Binder variants against the transcriptional regulator MntR

The target is the transcriptional regulator MntR from Brachyspira.

Target sequence: MTPILENYLETIYNLEVEKKFKEAIRITDIADLVGRSKASVNTAIKTLSKLGHIKHEHYGDIELTDSGRAIGKDIAERHAIFYYFLTKVLNIDEKIADEEACLIEHAMSRDTVHKFKEFLCDYCKKENILNKQN

Starting minibinder sequence: MSGSKVWKYLTKDPKELEKAIKQAEKNLKKAKTAEEYKLVYAETILIIAFIEIYIRKSPDDPKLVKAYEELLEKLEELASETLKKKRKAQ

The two are predicted to dock like this:
């Protein structure tokens, strides 16, 4: 799975969240969001379908499989965790943080991200205690 | 002192987590730009991620798990609304 293909799954997952999982996702919506031609999007969709992450293409409509949705959700969560850490903990400019979160979310192993989530959870507890004691 | 109120409330206590959600809702009402909506979405997803950690770490406690699941429902609505507003702002 390449970072480009993971970005497609994330984009499709976010569209599903936006639509509360009630509407089919259209290739035109994906193309608009990723800023690529419909031809490029169709190629990526075919590849993801062969990998078992997308099912059914009906006149430009697609659905994620359970595995495709799990990947898309994982990448969206990684993006949110790193974006929040960069902006709120490290005080990085929001535009830079968004760009760097997009790079980091694909680079780390699942085990490393898990450990980072645990660290961030513990960090939030410590900040809460310090704020109460002051 | 910390300037972010969401950090204040990211604990395993469902009452504190509800305050984190209310702060994210307040941030959504103030947001006007796509970049501001991205931050609110990140806050929403972060709260979800922490609740999922707490559910996995909770012993078999049906009352606590039910409280977390009710908060997740509110967060799903908030995430959907935030992404719709972000798209309109682009």
């Amino acid at each position: 799975m390449t970072p480009i293909l993971e970005n497609y799954l994330e984009t499709i997952y976010n569209l599903e969240v936006e639509k509360k999982f009630k509407e089919a996702i259209r290739i035109t919506d994906i193309a608009d969001l990723v800023g690529r031609s419909k031809a490029s999007v169709n190629t990526a969709i075919k590849t993801l379908s062969k990998l078992g992450h997308i099912k059914h293409e009906h006149y430009g409509d697609i659905e994620l499989t359970d595995s495709g949705r799990a990947i898309g959700k994982d990448i969206a969560e990684r993006h949110a965790i790193f974006y929040y850490f960069l902006t709120k903990v490290l005080n990085i400019d929001e535009k830079i943080a968004d760009e760097e979160a997009c790079l980091i979310e694909h680079a780390m192993s699942r085990d490393t991200v898990h450990k980072f989530k645990e660290f961030l959870c513990d960090y939030c507890k410590k900040e809460n205690i310090l704020n109460k004691q002051n | 002192m910390s300037g972010s109120k969401v950090w204040k409330y990211l604990t395993k206590d469902p009452k504190e987590l509800e305050k984190a959600i209310k702060q994210a809702e307040k941030n959504l009402k103030k947001a006007k730009t796509a970049e501001e909506y991205k931050l609110v979405y990140a806050e929403t997803i972060l709260i979800i991620a922490f609740i999922e950690i707490y559910i996995r770490k909770s012993p078999d406690d049906p009352k606590l798990v039910k409280a977390y699941e009710e908060l997740l429902e509110k967060l799903e609505e908030l995430a959907s609304e935030t992404l719709k507003k972000k798209r309109k702002a682009q």

All structures and binding effects here are computed predictions, and none comes from an experiment.

In the binder's third helix, Lys38 forms a salt bridge with target Asp98, and Glu43 rests against target Tyr84. Do the replacements Lys38Gln and Glu43Phe together affect binding?

They seem to: predicted binding weakens, and the variant cannot be placed reliably on the target. Losing the salt bridge may contribute, but the two effects cannot be separated. The starting design remains the parent, the best design so far, on which the next round builds.

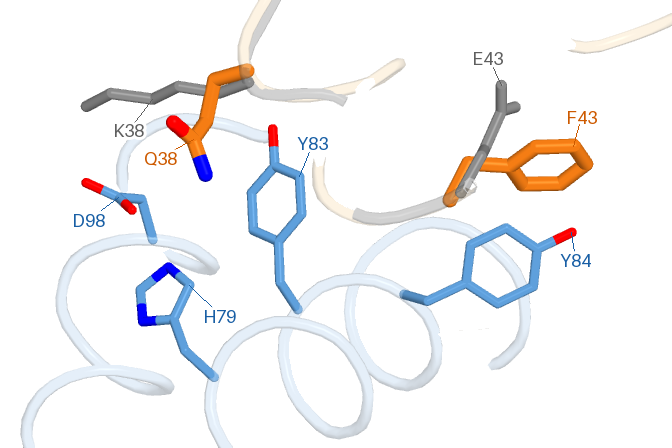
Lys38Gln and Glu43Phe are overlaid on the parent's pose near target Tyr84 and Asp98, with old side chains gray, new ones orange and target residues blue. Dashes in these pictures mark polar contacts in a single prediction; the text counts only contacts that most of the models share.

Binder Arg56, later in that helix, only grazes target His114 and Glu118. Is there any binding benefit from Arg56Val?

Neither benefit nor harm is predicted, so the parent stays. Valine makes no lasting contact, and binder Phe50 loses its contacts with target Leu120 and Cys124. The arginine apparently contributes little.

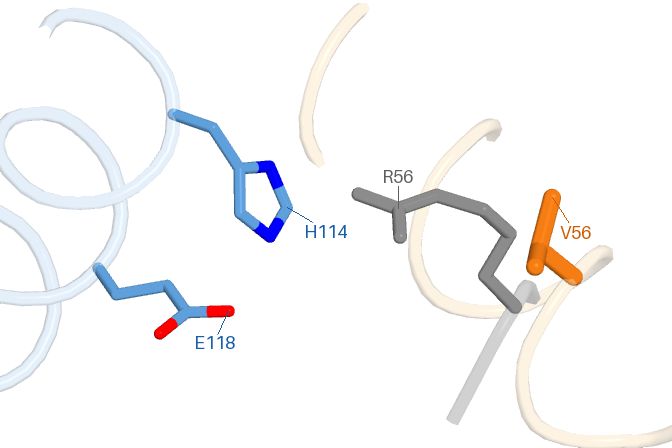
Arg56Val is shown with target His114 and Glu118.

Tyr41, in the binder's third helix, lies against target Asn14 and hydrogen-bonds to it, while binder Glu43 meets target Tyr84. Does combining Tyr41Pro with Glu43Phe hurt binding?

Yes, it is predicted to hurt, and the pair is dropped. No dependable bound arrangement emerges. Proline cannot supply tyrosine's hydrogen bond and tends to disrupt helices, although the phenylalanine could also be responsible.

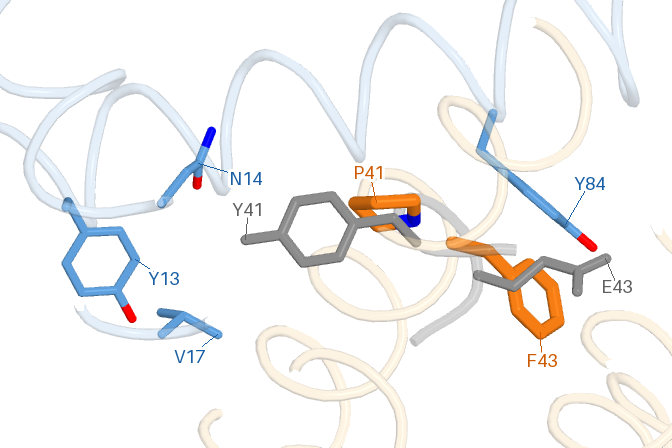
Tyr41Pro and Glu43Phe are overlaid on the parent's pose near target Asn14 and Tyr84.

Ile53, in the binder's third helix, brushes target Lys117 and Glu118. How does the Ile53Leu variant bind compared with the parent?

It is expected to bind much as the parent does, and is not kept. Leucine lightly touches target His114 and Glu118, while binder Leu46 gains contact with target Ile81 and binder Ala49 with target Glu77. This loosely engaged position seems to accept either of two similar hydrophobic side chains.

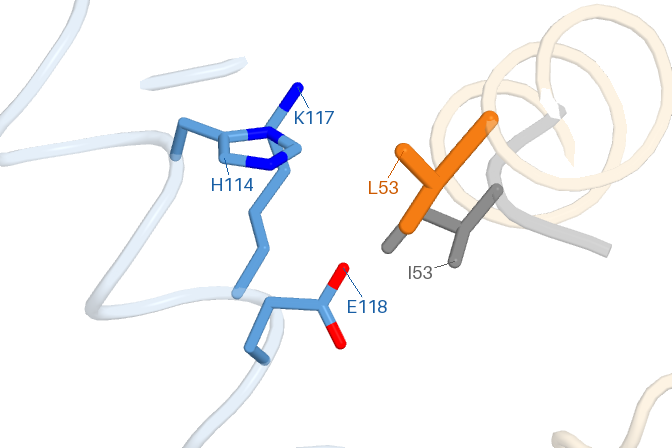
Ile53Leu is shown with target His114, Lys117 and Glu118.

Ala42, in the binder's third helix, sits against target Ala80 and Tyr83, and its neighbor Glu43 against target Tyr84. Do Ala42Leu and Glu43Arg together affect binding?

They appear to: modelled binding weakens, and the parent stands. The variant's placement is uncertain, so its contacts offer no explanation. Leucine may crowd a space suited to alanine, or the long, positive arginine may fit poorly.

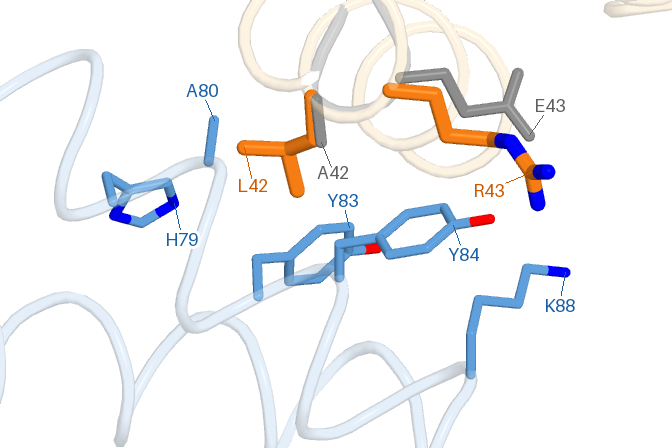
Ala42Leu and Glu43Arg are overlaid on the parent's pose near target Ala80, Tyr83 and Tyr84.

Ser80, in the binder's fourth helix, touches target Glu18 and Lys20 and hydrogen-bonds to the Glu18 backbone. Binder Ile53 skims target Lys117 and Glu118. Is there any benefit from Ile53Tyr with Ser80Gln?

None: the pair is a predicted liability and is set aside. The variant finds no convincing position on the target. Both replacements add bulk, and either might disturb the fit.

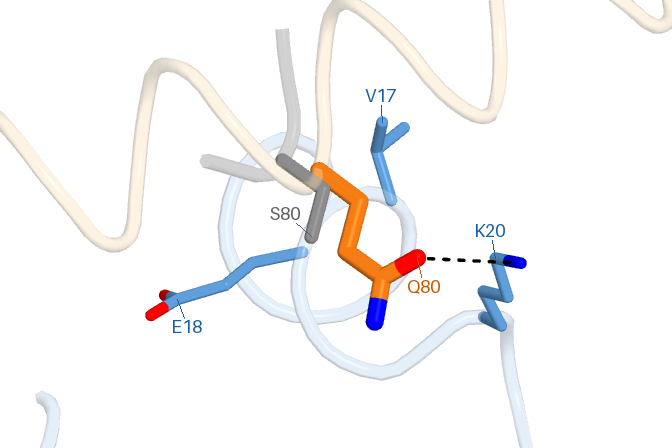
Ser80Gln is shown with target Val17, Glu18 and Lys20.

Arg87, in the binder's fourth helix, forms a salt bridge with target Glu18 but also lies near the like charge of target Lys19. Does Arg87His hurt binding?

Yes, it hurts predicted binding and leaves the bound arrangement in doubt, so arginine stays. Histidine is shorter and mostly uncharged at neutral pH, so it probably cannot maintain the salt bridge.

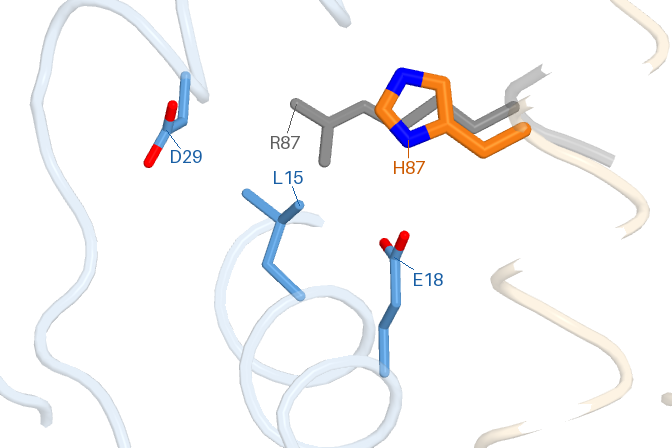
Arg87His is shown with target Leu15, Glu18 and Asp29.

Ile45, midway along the binder's third helix, lies against target Glu77 and Ala80. How does the Ile45Met variant bind compared with the parent?

It is predicted to bind far more tightly and becomes the parent. Methionine contacts target Ala76 and Glu77. Binder Leu46, Ala49 and Ile53 gain packing against target Ile81, Glu77 and Lys117, respectively, while binder Leu39 leaves target Lys88. A flexible, unbranched side chain may let the helix settle better, though two of those gains also accompany Ile53Leu without benefit.

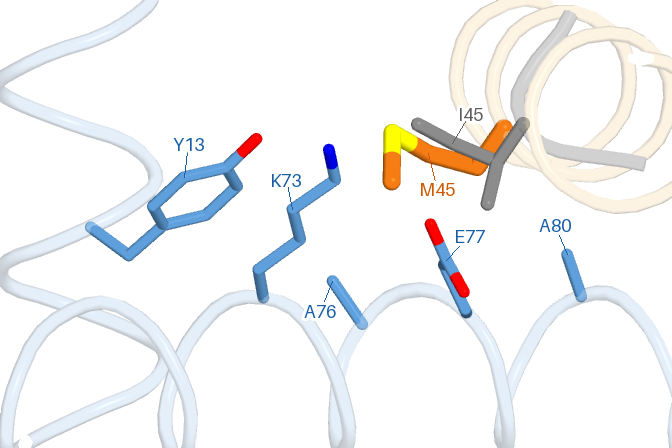
Ile45Met is shown with target Ala76, Glu77 and Ala80.

In this parent, Arg56 of the binder's third helix hydrogen-bonds to target His114. Does Arg56Glu affect binding?

It seems to: computed binding improves greatly, and the replacement is carried forward. Glutamate both hydrogen-bonds to target His114 and packs against it, and binder Trp7 gains a backbone hydrogen bond with target Asn128. Since valine makes little difference in the earlier round, the gain probably reflects glutamate's fit to the histidine more than the removal of arginine. The like charge of nearby target Glu118 appears tolerable.

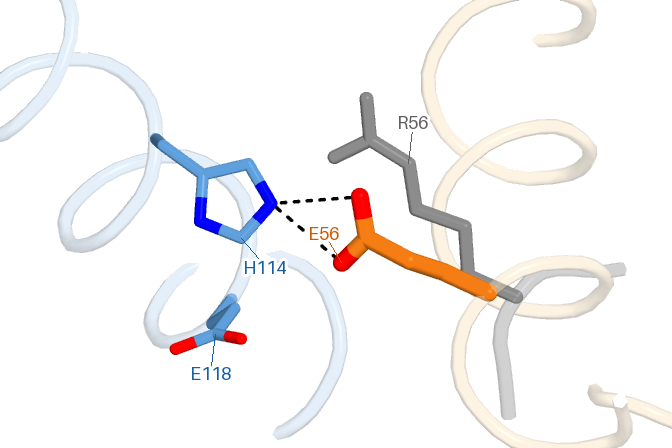
Arg56Glu is shown with target His114 and Glu118.

Toward opposite ends of the binder's third helix, Lys38 pairs with target Asp98 and Glu56 bonds to target His114. Is there any benefit from Lys38Tyr with Glu56Lys?

None: together they are a severe predicted liability, and the parent stays. Tyrosine contacts target His79 and Tyr83 and hydrogen-bonds to the backbone of target Ala80, while the new lysine finds no stable partner. The tyrosine's contacts apparently cannot offset losing both the salt bridge and the histidine bond, though each replacement's share is unknown.

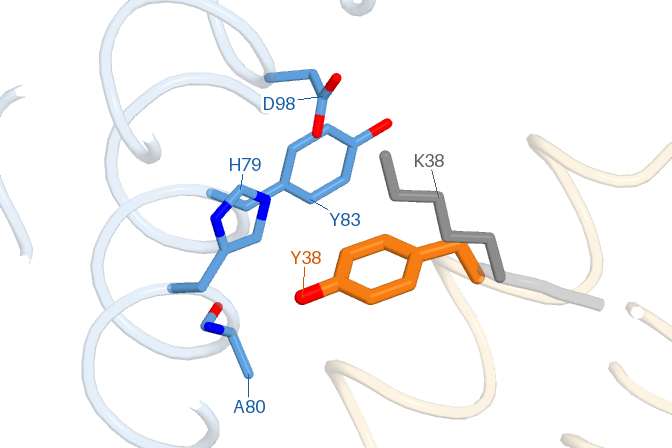
Lys38Tyr is shown with target His79, Ala80, Tyr83 and Asp98.

Ala49, in the binder's third helix, touches target Glu77 and Ile81, while Leu83, in its fourth, lies against target Asn14, Val17 and Glu18. Do Ala49Phe and Leu83Tyr together hurt binding?

Yes, predicted binding suffers greatly, and neither is kept. Phenylalanine meets target Lys73, Ala76 and Glu77, while binder Met45 loses the latter two, suggesting that the ring displaces it. Tyrosine keeps target Asn14 and Glu18 but loses Val17. Either replacement could account for the decline.

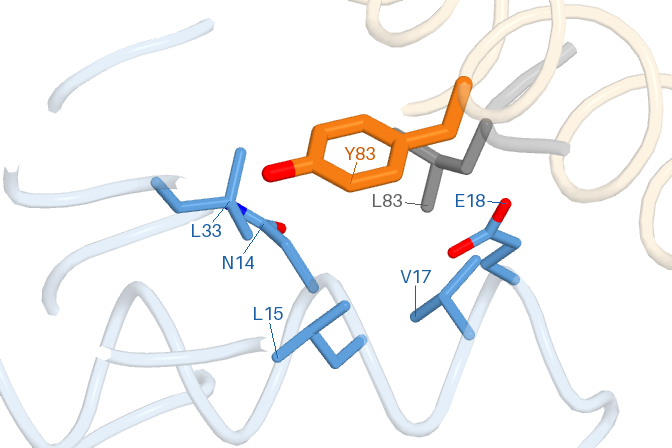
Leu83Tyr is shown with target Asn14, Val17 and Glu18.

Tyr41 of the binder's third helix still touches and hydrogen-bonds to target Asn14. How does the Tyr41Asn variant bind compared with the parent?

It is expected to bind more weakly, so tyrosine stays. Asparagine makes no persistent contact with the target. Although it can form hydrogen bonds, it is probably too short to span this gap.

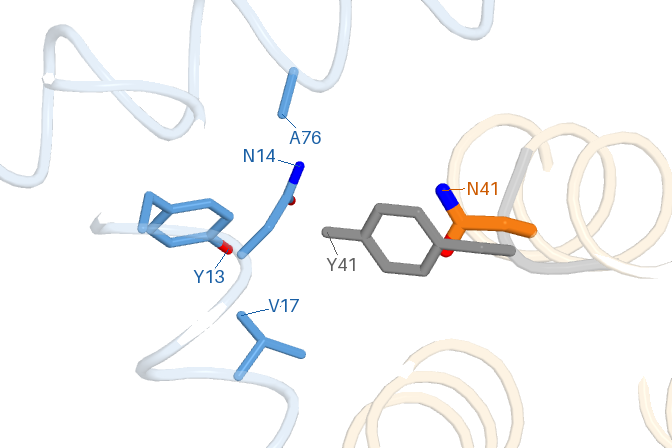
Tyr41Asn is shown with target Tyr13, Asn14, Val17 and Ala76.

Phe50, in the binder's third helix, covers target Leu120, Cys121 and Cys124. Does Phe50Arg affect binding?

It seems to: modelled binding weakens sharply, and the parent stands. Arginine retains only target Cys121, and the binder shifts. Binder Trp7 picks up other contacts, but it and binder Lys8 lose their backbone hydrogen bonds with target Asn128. This hydrophobic patch likely suits an aromatic ring much better than a charge that is costly to bury.

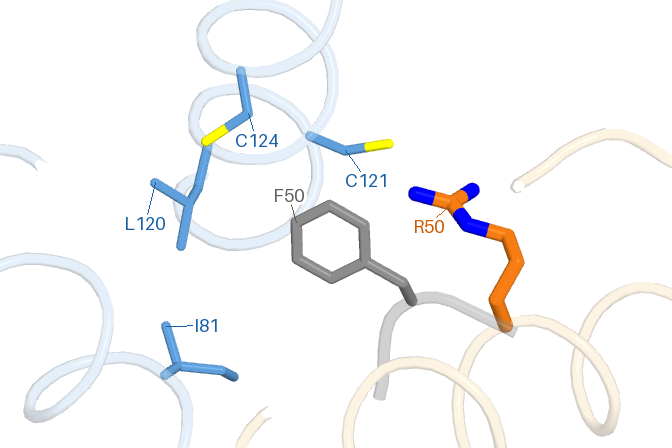
Phe50Arg is shown with target Ile81, Leu120, Cys121 and Cys124.

Leu83 of the binder's fourth helix nestles against target Asn14, Val17 and Glu18. Is there any benefit from Leu83Lys?

None: it is a large predicted liability and is discarded. Lysine touches target Asn14 and Glu18 without forming a salt bridge and, like tyrosine before it, loses target Val17. Some distant contacts of binder Trp7 and Ala49 also disappear. Leucine's hydrophobic fit against the valine probably matters.

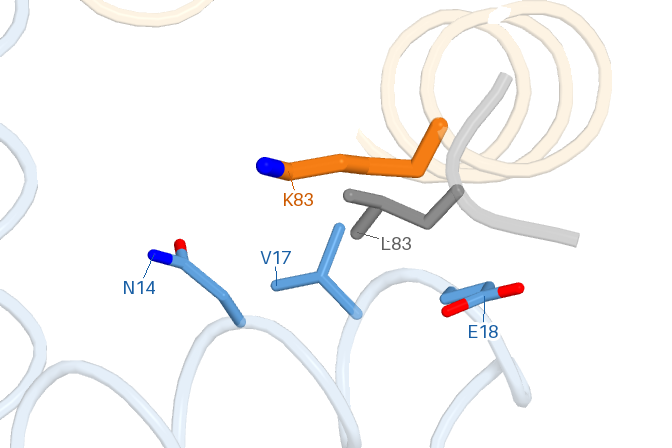
Leu83Lys is shown with target Asn14, Val17 and Glu18.

One turn away, binder Ser80 bonds to the backbone of target Glu18 and touches that residue and target Lys20. Does Ser80His hurt binding?

No, predicted binding is essentially unchanged, and the parent is retained. Histidine hydrogen-bonds to the backbone of target Val17 and Glu18 and still meets Lys20, while binder Lys84 loses contact with target Glu18. Gains and losses may cancel, and size alone seems no obstacle here.

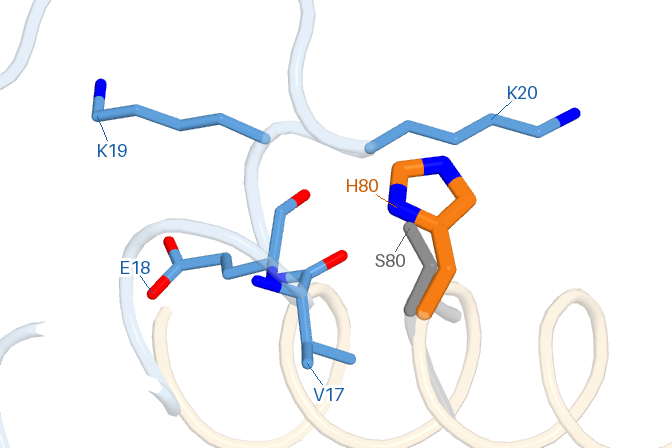
Ser80His is shown with target Val17, Glu18, Lys19 and Lys20.

The methyl group of Ala49, in the binder's third helix, sits by target Glu77 and Ile81. How does the Ala49Leu variant bind compared with the parent?

It is computed to bind more weakly, so alanine stays. Leucine reaches target Ile81 and Lys117, but binder Leu46 and Ile53 lose their respective contacts with those residues. As with phenylalanine here, a larger side chain seems to take space its neighbors use.

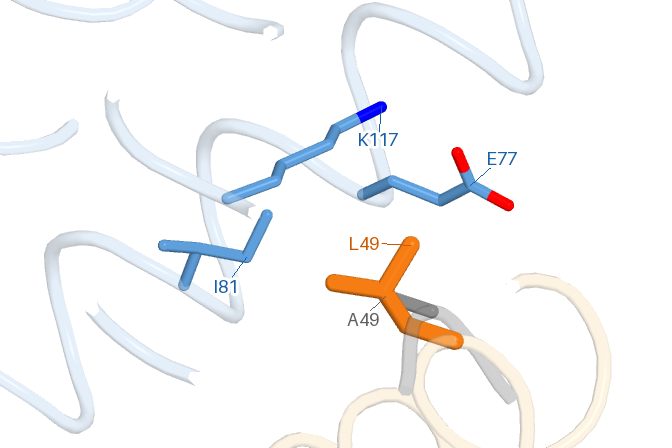
Ala49Leu is shown with target Glu77, Ile81 and Lys117.

Lys12, in the loop after the binder's first helix, has no regular partner on the target, and Glu43, in its third helix, now only grazes target Tyr84. Do Lys12Asp and Glu43Asp together affect binding?

They seem to: predicted binding improves, and both are carried forward. Binder Asp12 packs against target Lys125 and forms a salt bridge with it, binder Asp43 hydrogen-bonds to target Tyr84, and binder Leu10 gains a backbone hydrogen bond with target Asn128. The complementary charge and the shorter acid may each help, but neither is tested alone.

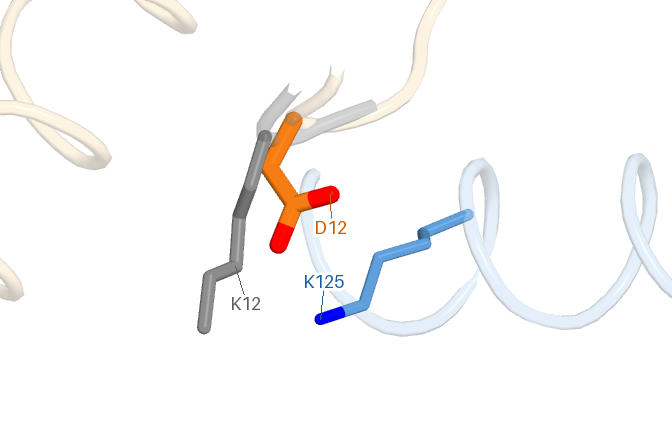
Lys12Asp is shown with target Lys125.

The best design overall carries Lys12Asp, Glu43Asp, Ile45Met and Arg56Glu. It is predicted to bind far better than the starting design, with a confidently modelled interface.

Final sequence: MSGSKVWKYLTDDPKELEKAIKQAEKNLKKAKTAEEYKLVYADTMLIIAFIEIYIEKSPDDPKLVKAYEELLEKLEELASETLKKKRKAQ

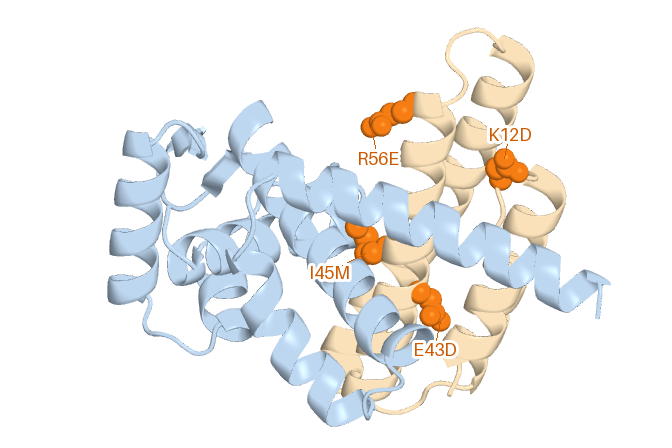
The whole final complex is shown with the target pale blue, the binder pale orange and the side chains that differ from the start as orange spheres.

The predictions favor a binder whose third helix presents a closely fitted hydrophobic center: flexible Met45 against target Ala76 and Glu77, Leu46 and a small Ala49 against target Ile81, and aromatic Phe50 over target Leu120, Cys121 and Cys124. Binder Trp7 extends this surface, although no round varies it. On the fourth helix, the preferred partner for target Val17 is the aliphatic Leu83.

Around that center, they favor polar side chains of suitable reach and charge: binder Tyr41 for target Asn14, binder Glu56 for target His114, and binder Arg87 for target Glu18 and Asp29. Binder Asp12, Lys38 and Asp43 appear to suit target Lys125, Asp98 and Tyr84, respectively, though that evidence comes only from paired replacements. Binder position 53 tolerates leucine, and position 80 tolerates histidine.

The predictions argue against bulk at binder position 49, positive charge at 50 or 83, and shorter side chains that give up the hydrogen bond at 41 or the salt bridge at 87.